# Editing a nanobody against a Microbulbifer thioredoxin domain-containing protein

A threonine on one of the target's strands is the landmark of this site: the starting nanobody's CDR3 loop pairs with it, backbone to backbone. The target is a thioredoxin domain-containing protein from Microbulbifer, possibly just one domain of it.

Target sequence: MKITLVKKILADGSPCAKCRDVQQKLEENDQLRFIDQTLIADMRDEQSPGLQLARKYNVERAPFFVVEEEGREPQIYTVYFKLVKDVLQKKAEESKLAS

Starting nanobody: QVQLVESGGGLVQAGGSLRLSCAASGRTSSLAAMGWFRQAQGKEREFVATINLRNGNTYYTNSVKGRFTISRDDATNTVYLQMNSLKPEDTAIYYCAANTLIYADYTPSTTYPDYWGQGTQVTVSS

Computed backbone of the complex, before any changes:
Amino acid sequence: MKITLVKKILADGSPCAKCRDVQQKLEENDQLRFIDQTLIADMRDEQSPGLQLARKYNVERAPFFVVEEEGREPQIYTVYFKLVKDVLQKKAEESKLAS
Amino acid sequence: QVQLVESGGGLVQAGGSLRLSCAASGRTSSLAAMGWFRQAQGKEREFVATINLRNGNTYYTNSVKGRFTISRDDATNTVYLQMNSLKPEDTAIYYCAANTLIYADYTPSTTYPDYWGQGTQVTVSS
């Protein structure tokens, strides 16, 4: 399983407030360790990897998550709580058993 | 919360060497990367080097490749910047920085460090 976070930079170069809020929640709940990579959707750069990924999956919101598992279609999460419920809670339990 | 404290700055002649240290304290288990930025007087802060704390991979800005080496001591949560063959244009305040996320690309224009140190002055005289 690979979890990618996509964060947005606005056209004026400032960071996305919702992205900051979601990152803070991931930190407070010890979930940052489950994010395998982060991509930037920079509104000033049409070639930025995060914008390319947003276009590929037709995602208009930020932040969003792409969850990839072998043999399955990628799953897109635009709502933090749903990612936690469907994905991160299970990963947290698996991490505790493997310790 | 994470605190970053730099040390090792100073005055050195061109061609000389300095080693900077950055000690991290607090919730350091959340850190995924640490690195260095620098800011010369009258210029914008620029990326220098970073190390991925999960796998040890390093990345450098072009102007310091071959001269600067970033390394870490896992036991002490400390990152070092060994600066060799220093030039007057390396004169700047050097800032330690840390991220809680791994970015696929470490370009300075696309990353925002989550934590900054207070900076240490490096002055290279001709």

Every structure and binding effect here is computed by a predictive model, and none is measured. Numbering runs sequentially along each chain, without an antibody scheme. Each mutant is built on the baseline, the best design so far. Edited residues always belong to the binder, and all lie in CDR3 except R54 in CDR2.

## R54→Y, A104→L and T110→N

R54 hydrogen-bonds to the backbone of target L32 and I35, A104 pairs with the backbone of target T38, and T110 rests on target I40. Bottom line on this trio: far poorer predicted binding. The mutant cannot be placed reliably, so the cause is unclear, and the start remains the baseline.

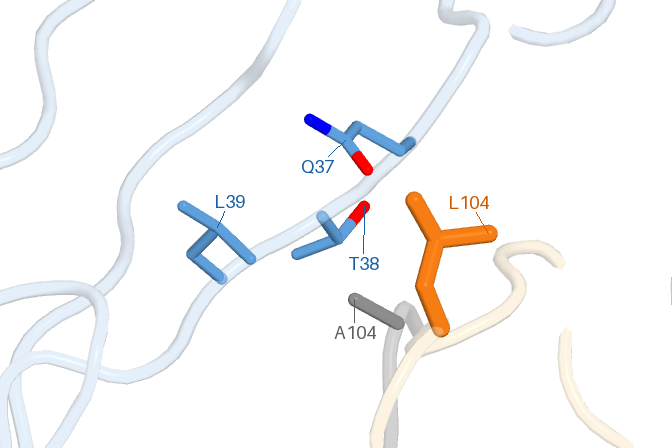
A104→L overlaid on the earlier pose near target Q37, T38 and L39, with the old side chain gray, the new one orange and target residues blue. Dashes in these pictures mark polar contacts in a single prediction; the text follows the consensus of the predictions, so the two can differ.

## T100→L, T107→R and T111→A

T100 hydrogen-bonds to target Q23 and touches L32, while T107 and T111 have no lasting contacts. Binding-wise, the mutant is predicted to be improved, and it becomes the baseline. L100 keeps only the L32 contact, R107 and A111 gain none, and binder L101 leaves target L5. These contacts don't explain the gain.

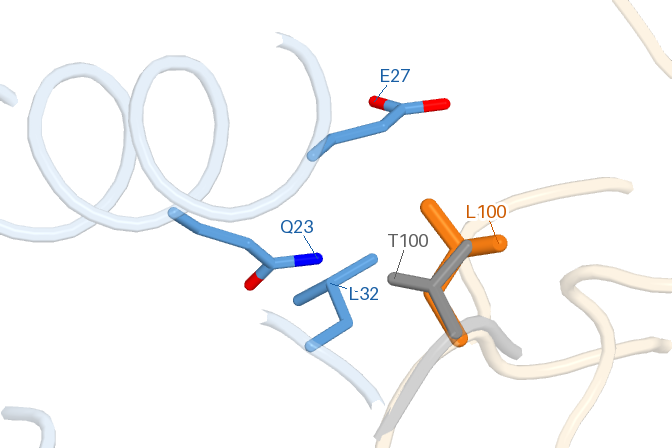
T100→L beside target Q23, E27 and L32.

## L100→T, I102→F and T110→D

L100 touches target L32, I102 pairs with the backbone of target T38, and T110 now lacks a steady partner. Introducing these edits sharply lowers predicted affinity, so they are dropped. No reliable binding geometry emerges. A bulky ring at 102 might disturb the strand pairing, but that edit isn't isolated.

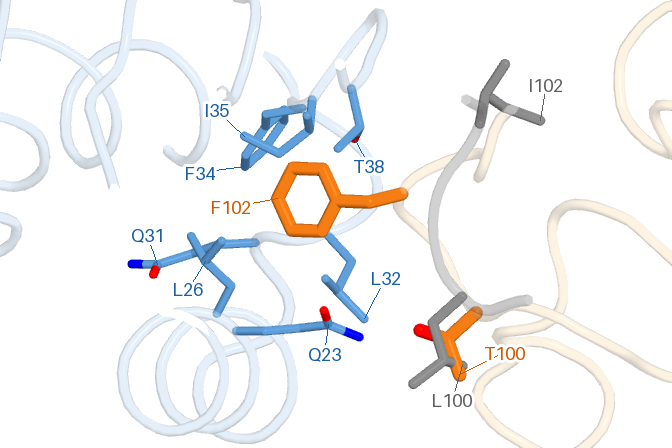
I102→F and L100→T overlaid on the earlier pose, near target Q23, L32, I35 and T38.

## N99→T and S109→P

Neither N99 nor S109 consistently touches the target. Set against the baseline, this mutant has superior modelled binding, and both edits carry forward. T99 stays out of contact, while P109 grazes target I9 and R44. Proline restricts the backbone and may steady the loop, though T99 could also contribute.

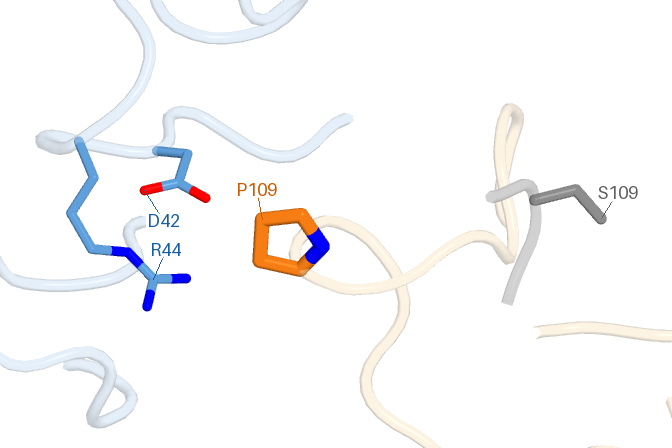
S109→P near target D42 and R44, with the old binder overlaid on the new pose.

## P113→V

P113 has no regular partner on the target. Bottom line on P113→V: improved predicted binding, and a new baseline. V113 has no partner either, but binder A111 now meets target P15, and binder Y112 gains contact with target K8 and a hydrogen bond to the C16 backbone. Binder L101 loses target T38. Removing proline's constraint probably lets the neighboring residues settle onto the target.

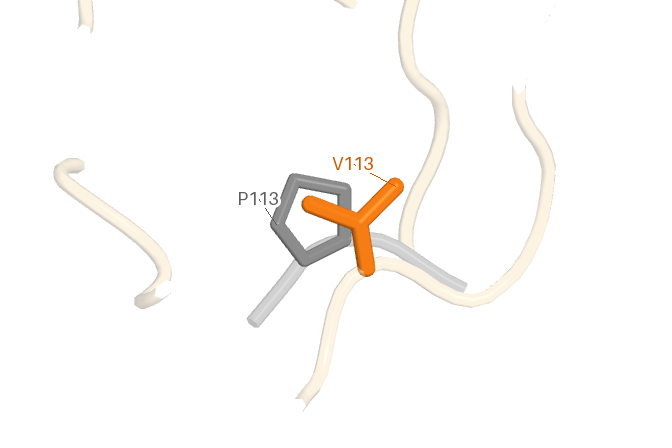
P113→V, with no target residue close enough to draw.

## L100→P and Y103→H

L100 lies against target E27 and L32, while Y103 hydrogen-bonds to target K7 and covers T38 and I40. In the prediction, binding is impaired, and the baseline stays. P100 keeps only L32, H103 loses the K7 bond, and binder R54 loses its bond to target L32. Histidine's shorter reach or proline's rigidity could be responsible.

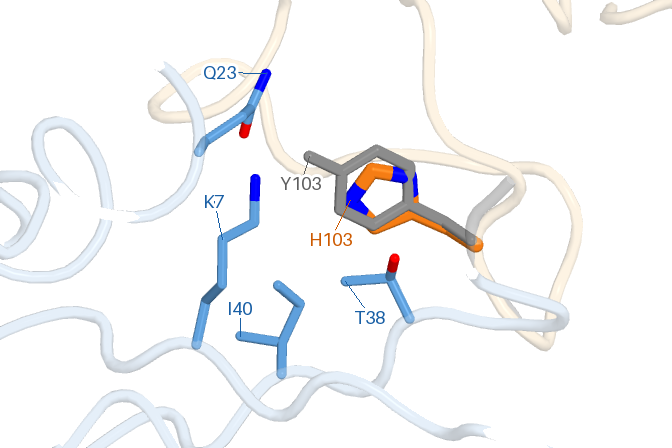
Y103→H among target K7, Q23, T38 and I40.

## A104→W

A104 meets target T38 through a backbone hydrogen bond. Introducing tryptophan keeps predicted affinity about level, so it isn't adopted. W104 retains that bond and reaches target L39 and P49, while binder Y103 leans onto target K7. The added contact apparently buys little.

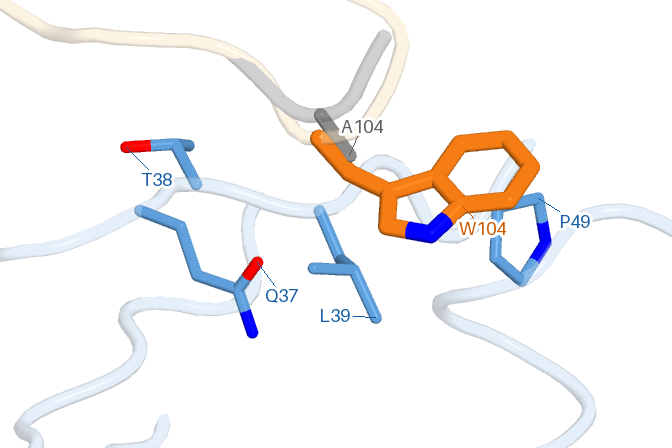
A104→W beside target Q37, T38, L39 and P49.

## L101→V and P109→M

L101 nestles among target Q23, L32 and I35, and P109 now rests on target I9 and I40. Against the baseline, computed binding is far inferior, and the pair is discarded. V101 trades leucine's contacts for target T38, whereas M109 keeps proline's partners. Valine may be too short for this pocket, though losing proline's stiffness could matter too.

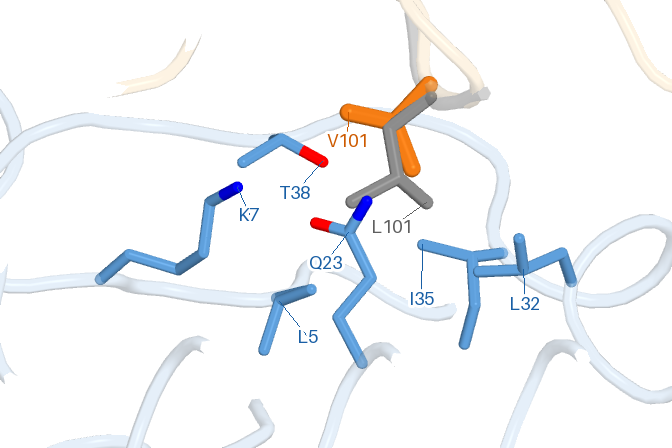
L101→V among target Q23, L32, I35 and T38.

## L101→F and Y103→W

L101 occupies the target's Q23, L32 and I35 pocket, and Y103 bonds to target K7 while lying over T38 and I40. Bottom line on this pair: much poorer predicted binding, so neither is kept. F101 additionally reaches target L5, K7 and L26. W103 adds target L39 but loses the K7 hydrogen bond, and binder A111 leaves target P15. The larger rings may push the loop out of position even as they touch more.

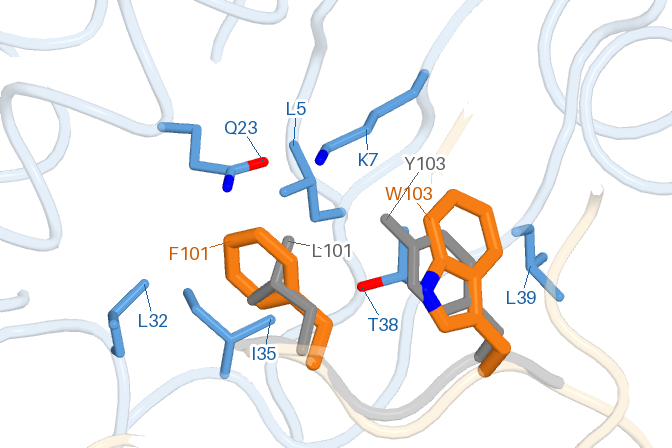
L101→F and Y103→W near target L5, K7, L32, T38 and L39.

## R54→Q and L101→I

R54 bonds to the backbone of target L32 and I35, and L101 touches those residues and Q23. Binding-wise, the mutant is predicted to be severely impaired, and the baseline holds. Q54 loses contact, and I101 keeps only I35. Glutamine lacks arginine's reach and charge, and isoleucine branches closer to the backbone than leucine, so either could spoil the fit.

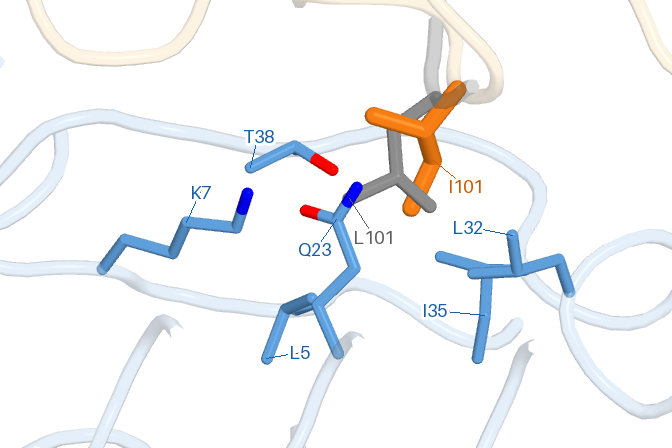
L101→I among target Q23, L32, I35 and T38.

## L100→F, Y103→Q and A111→V

L100 contacts target E27 and L32, Y103 engages target K7, T38 and I40, and A111 touches target P15. Introducing the three edits greatly lowers expected affinity, and none is retained. The model finds no convincing placement. Losing the tyrosine ring is a plausible cause, but the edits can't be separated.

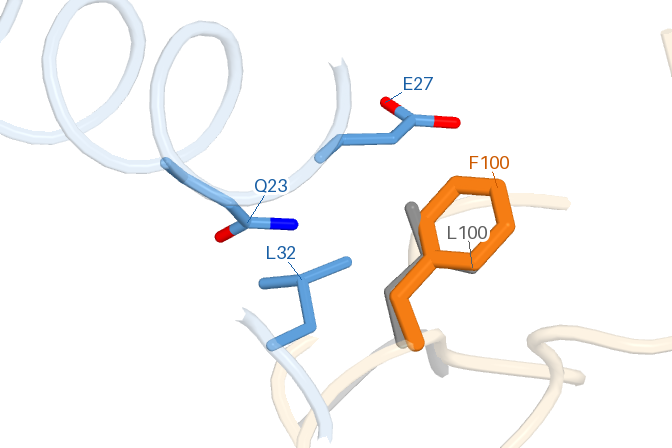
L100→F overlaid on the earlier pose, beside target Q23, E27 and L32.

## L100→V and Y115→F

L100 sits against target E27 and L32, while Y115 only brushes E27. Compared with the baseline, predicted binding is essentially indistinguishable, so the baseline stays. V100 touches target Q23 and L32, and F115 has no steady contact. Both leucine's extra length and this tyrosine's hydroxyl seem dispensable.

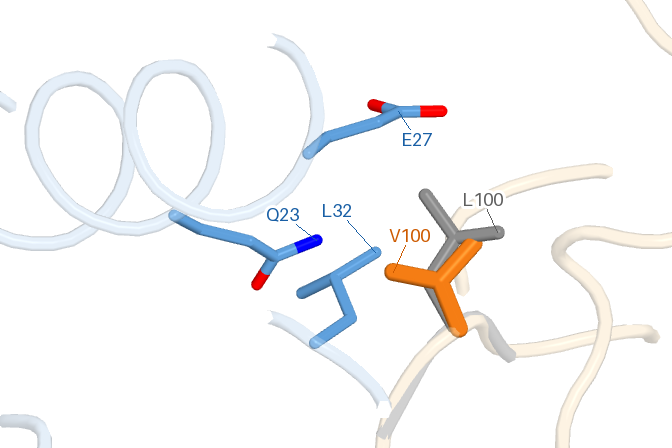
L100→V beside target Q23, E27 and L32.

## A104→Y

A104 pairs with the backbone of target T38. Bottom line on A104→Y: predicted binding is about the same, and alanine stays. Like tryptophan, tyrosine preserves the pairing and adds target L39 and P49. This position probably contributes mainly through its backbone.

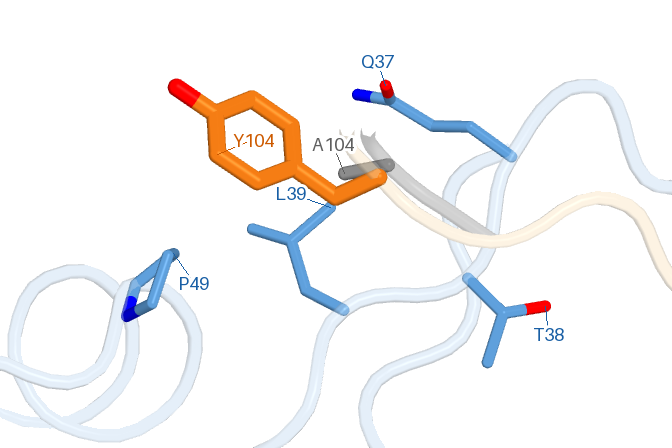
A104→Y beside target Q37, T38, L39 and P49.

## L100→N and Y112→N

L100 touches target E27 and L32. Y112 is surrounded by target K7, K8, I9, P15, C19 and I40, and hydrogen-bonds to the backbone of K8 and C16. Modelled binding is heavily impaired, and the mutant is dropped. N100 keeps L32 and hydrogen-bonds to E27, but N112 only skims K7, I9, P15 and I40. The vacated tyrosine pocket looks the likelier cause.

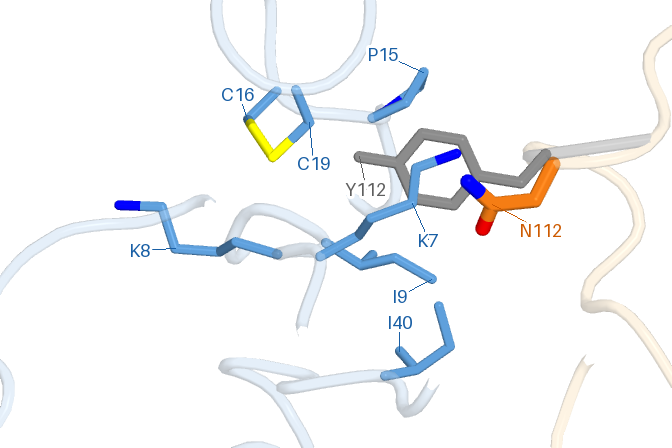
Y112→N among target K7, K8, I9, P15, C16, C19 and I40.

## R54→K and L101→E

R54 holds the backbone of target L32 and I35, next to L101's seat among target Q23, L32 and I35. Introducing this pair lowers predicted affinity, so it isn't kept. K54 loses contact despite keeping the charge. E101 forms a salt bridge with target K7 and hydrogen bonds to Q23 and T38, but leaves I35. Those bonds may not repay the cost of burying a carboxylate and losing arginine's grip.

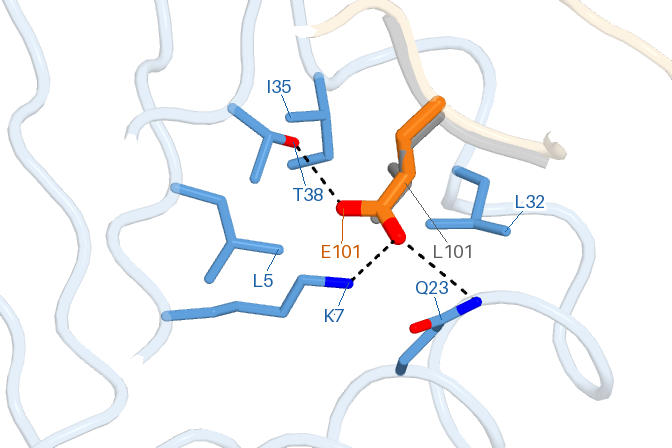
L101→E among target K7, Q23, L32, I35 and T38.

## A111→L

A111 rests on target P15. Set against the baseline, the mutant shows much the same computed binding and is not carried forward. L111 adds target I9 and a hydrogen bond from its backbone to target R20, while binder Y112 loses I9. The gains and loss may cancel.

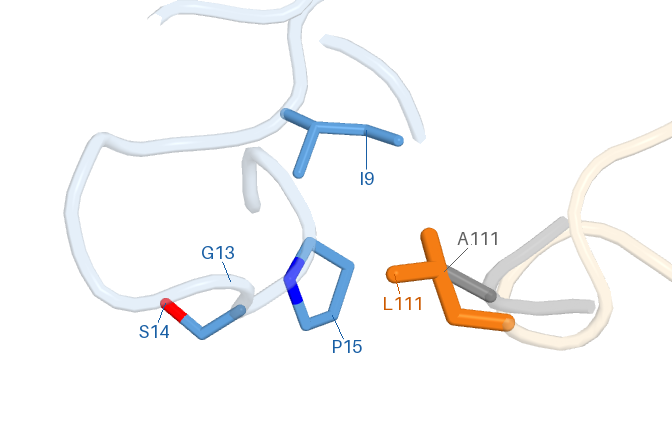
A111→L near target I9, G13, S14 and P15.

## L100→N

L100, edited alone here, contacts target E27 and L32. Binding-wise, the prediction is about unchanged, and leucine stays. N100 touches only L32, so the position apparently doesn't require a hydrophobic residue. This also points to Y112→N as the main problem in the earlier pair.

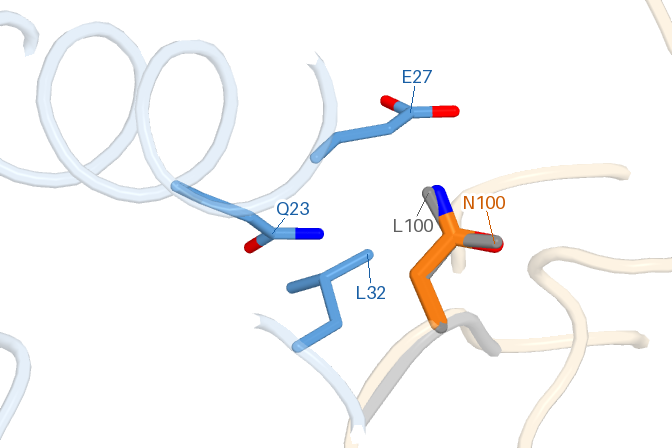
L100→N beside target Q23, E27 and L32.

## Y112→Q

Y112 fills the space between the target's K7 to I9 strand, P15, C19 and I40, bonding to the K8 and C16 backbone. Introducing glutamine lowers predicted affinity, and tyrosine stays. Q112 hydrogen-bonds to target K7 and touches I40, while binder P109 and A111 lose target I9 and P15, respectively. The ring probably both fills the pocket and anchors the surrounding loop.

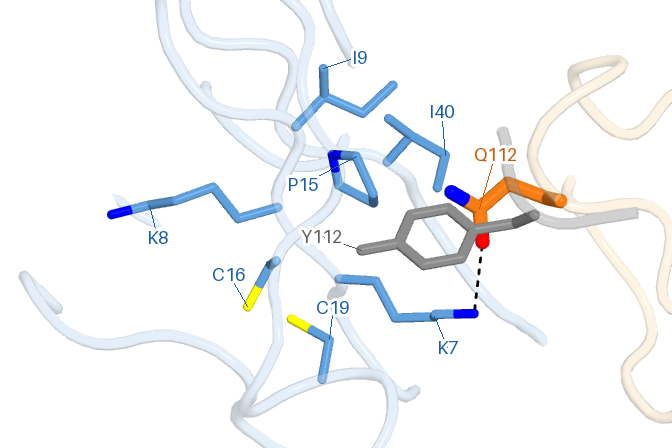
Y112→Q among target K7, K8, I9, P15, C16, C19 and I40.

## What this target wants from a binder

The best design is the baseline reached with P113→V, which also carries N99→T, T100→L, T107→R, S109→P and T111→A. Its predicted binding is far better than the start's, and its interface is modelled with confidence.

Final sequence: QVQLVESGGGLVQAGGSLRLSCAASGRTSSLAAMGWFRQAQGKEREFVATINLRNGNTYYTNSVKGRFTISRDDATNTVYLQMNSLKPEDTAIYYCAATLLIYADYRPPTAYVDYWGQGTQVTVSS

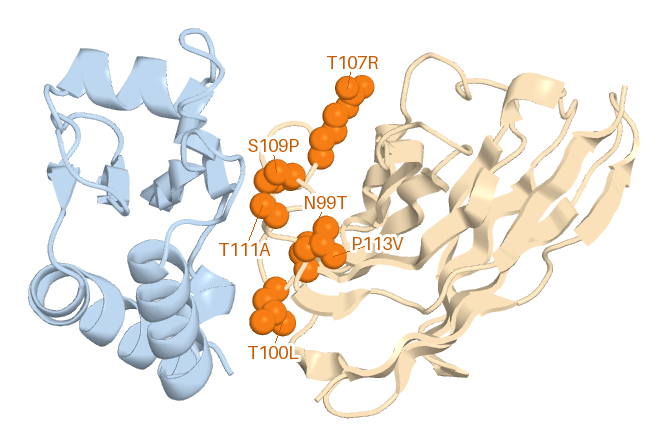
The final complex, with the target pale blue, the binder pale orange and side chains that differ from the start as orange spheres.

The predictions favor a CDR3 that pairs with target T38 through the backbone of I102 and A104. Around that pairing, they favor leucine at binder 101 for the largely hydrophobic pocket by target L32 and I35, tyrosine at 103 to cover target I40 and reach K7, and tyrosine at 112 to combine ring packing with bonds to the target backbone. In CDR2, arginine at 54 makes bonds that lysine and glutamine don't. Of these side chains, only Y112 is tested alone, so the others are less certain.

Loop shape also seems to count, since the predictions prefer valine over proline at 113 without any direct contact, and may favor proline at 109. Binder position 100 tolerates valine or asparagine, while extra bulk at 104 or leucine at 111 brings no clear predicted gain. The predictions argue against small polar replacements for Y112 and, more tentatively, against reshaping or charging L101 or giving up the hydrogen bonds of R54 and Y103.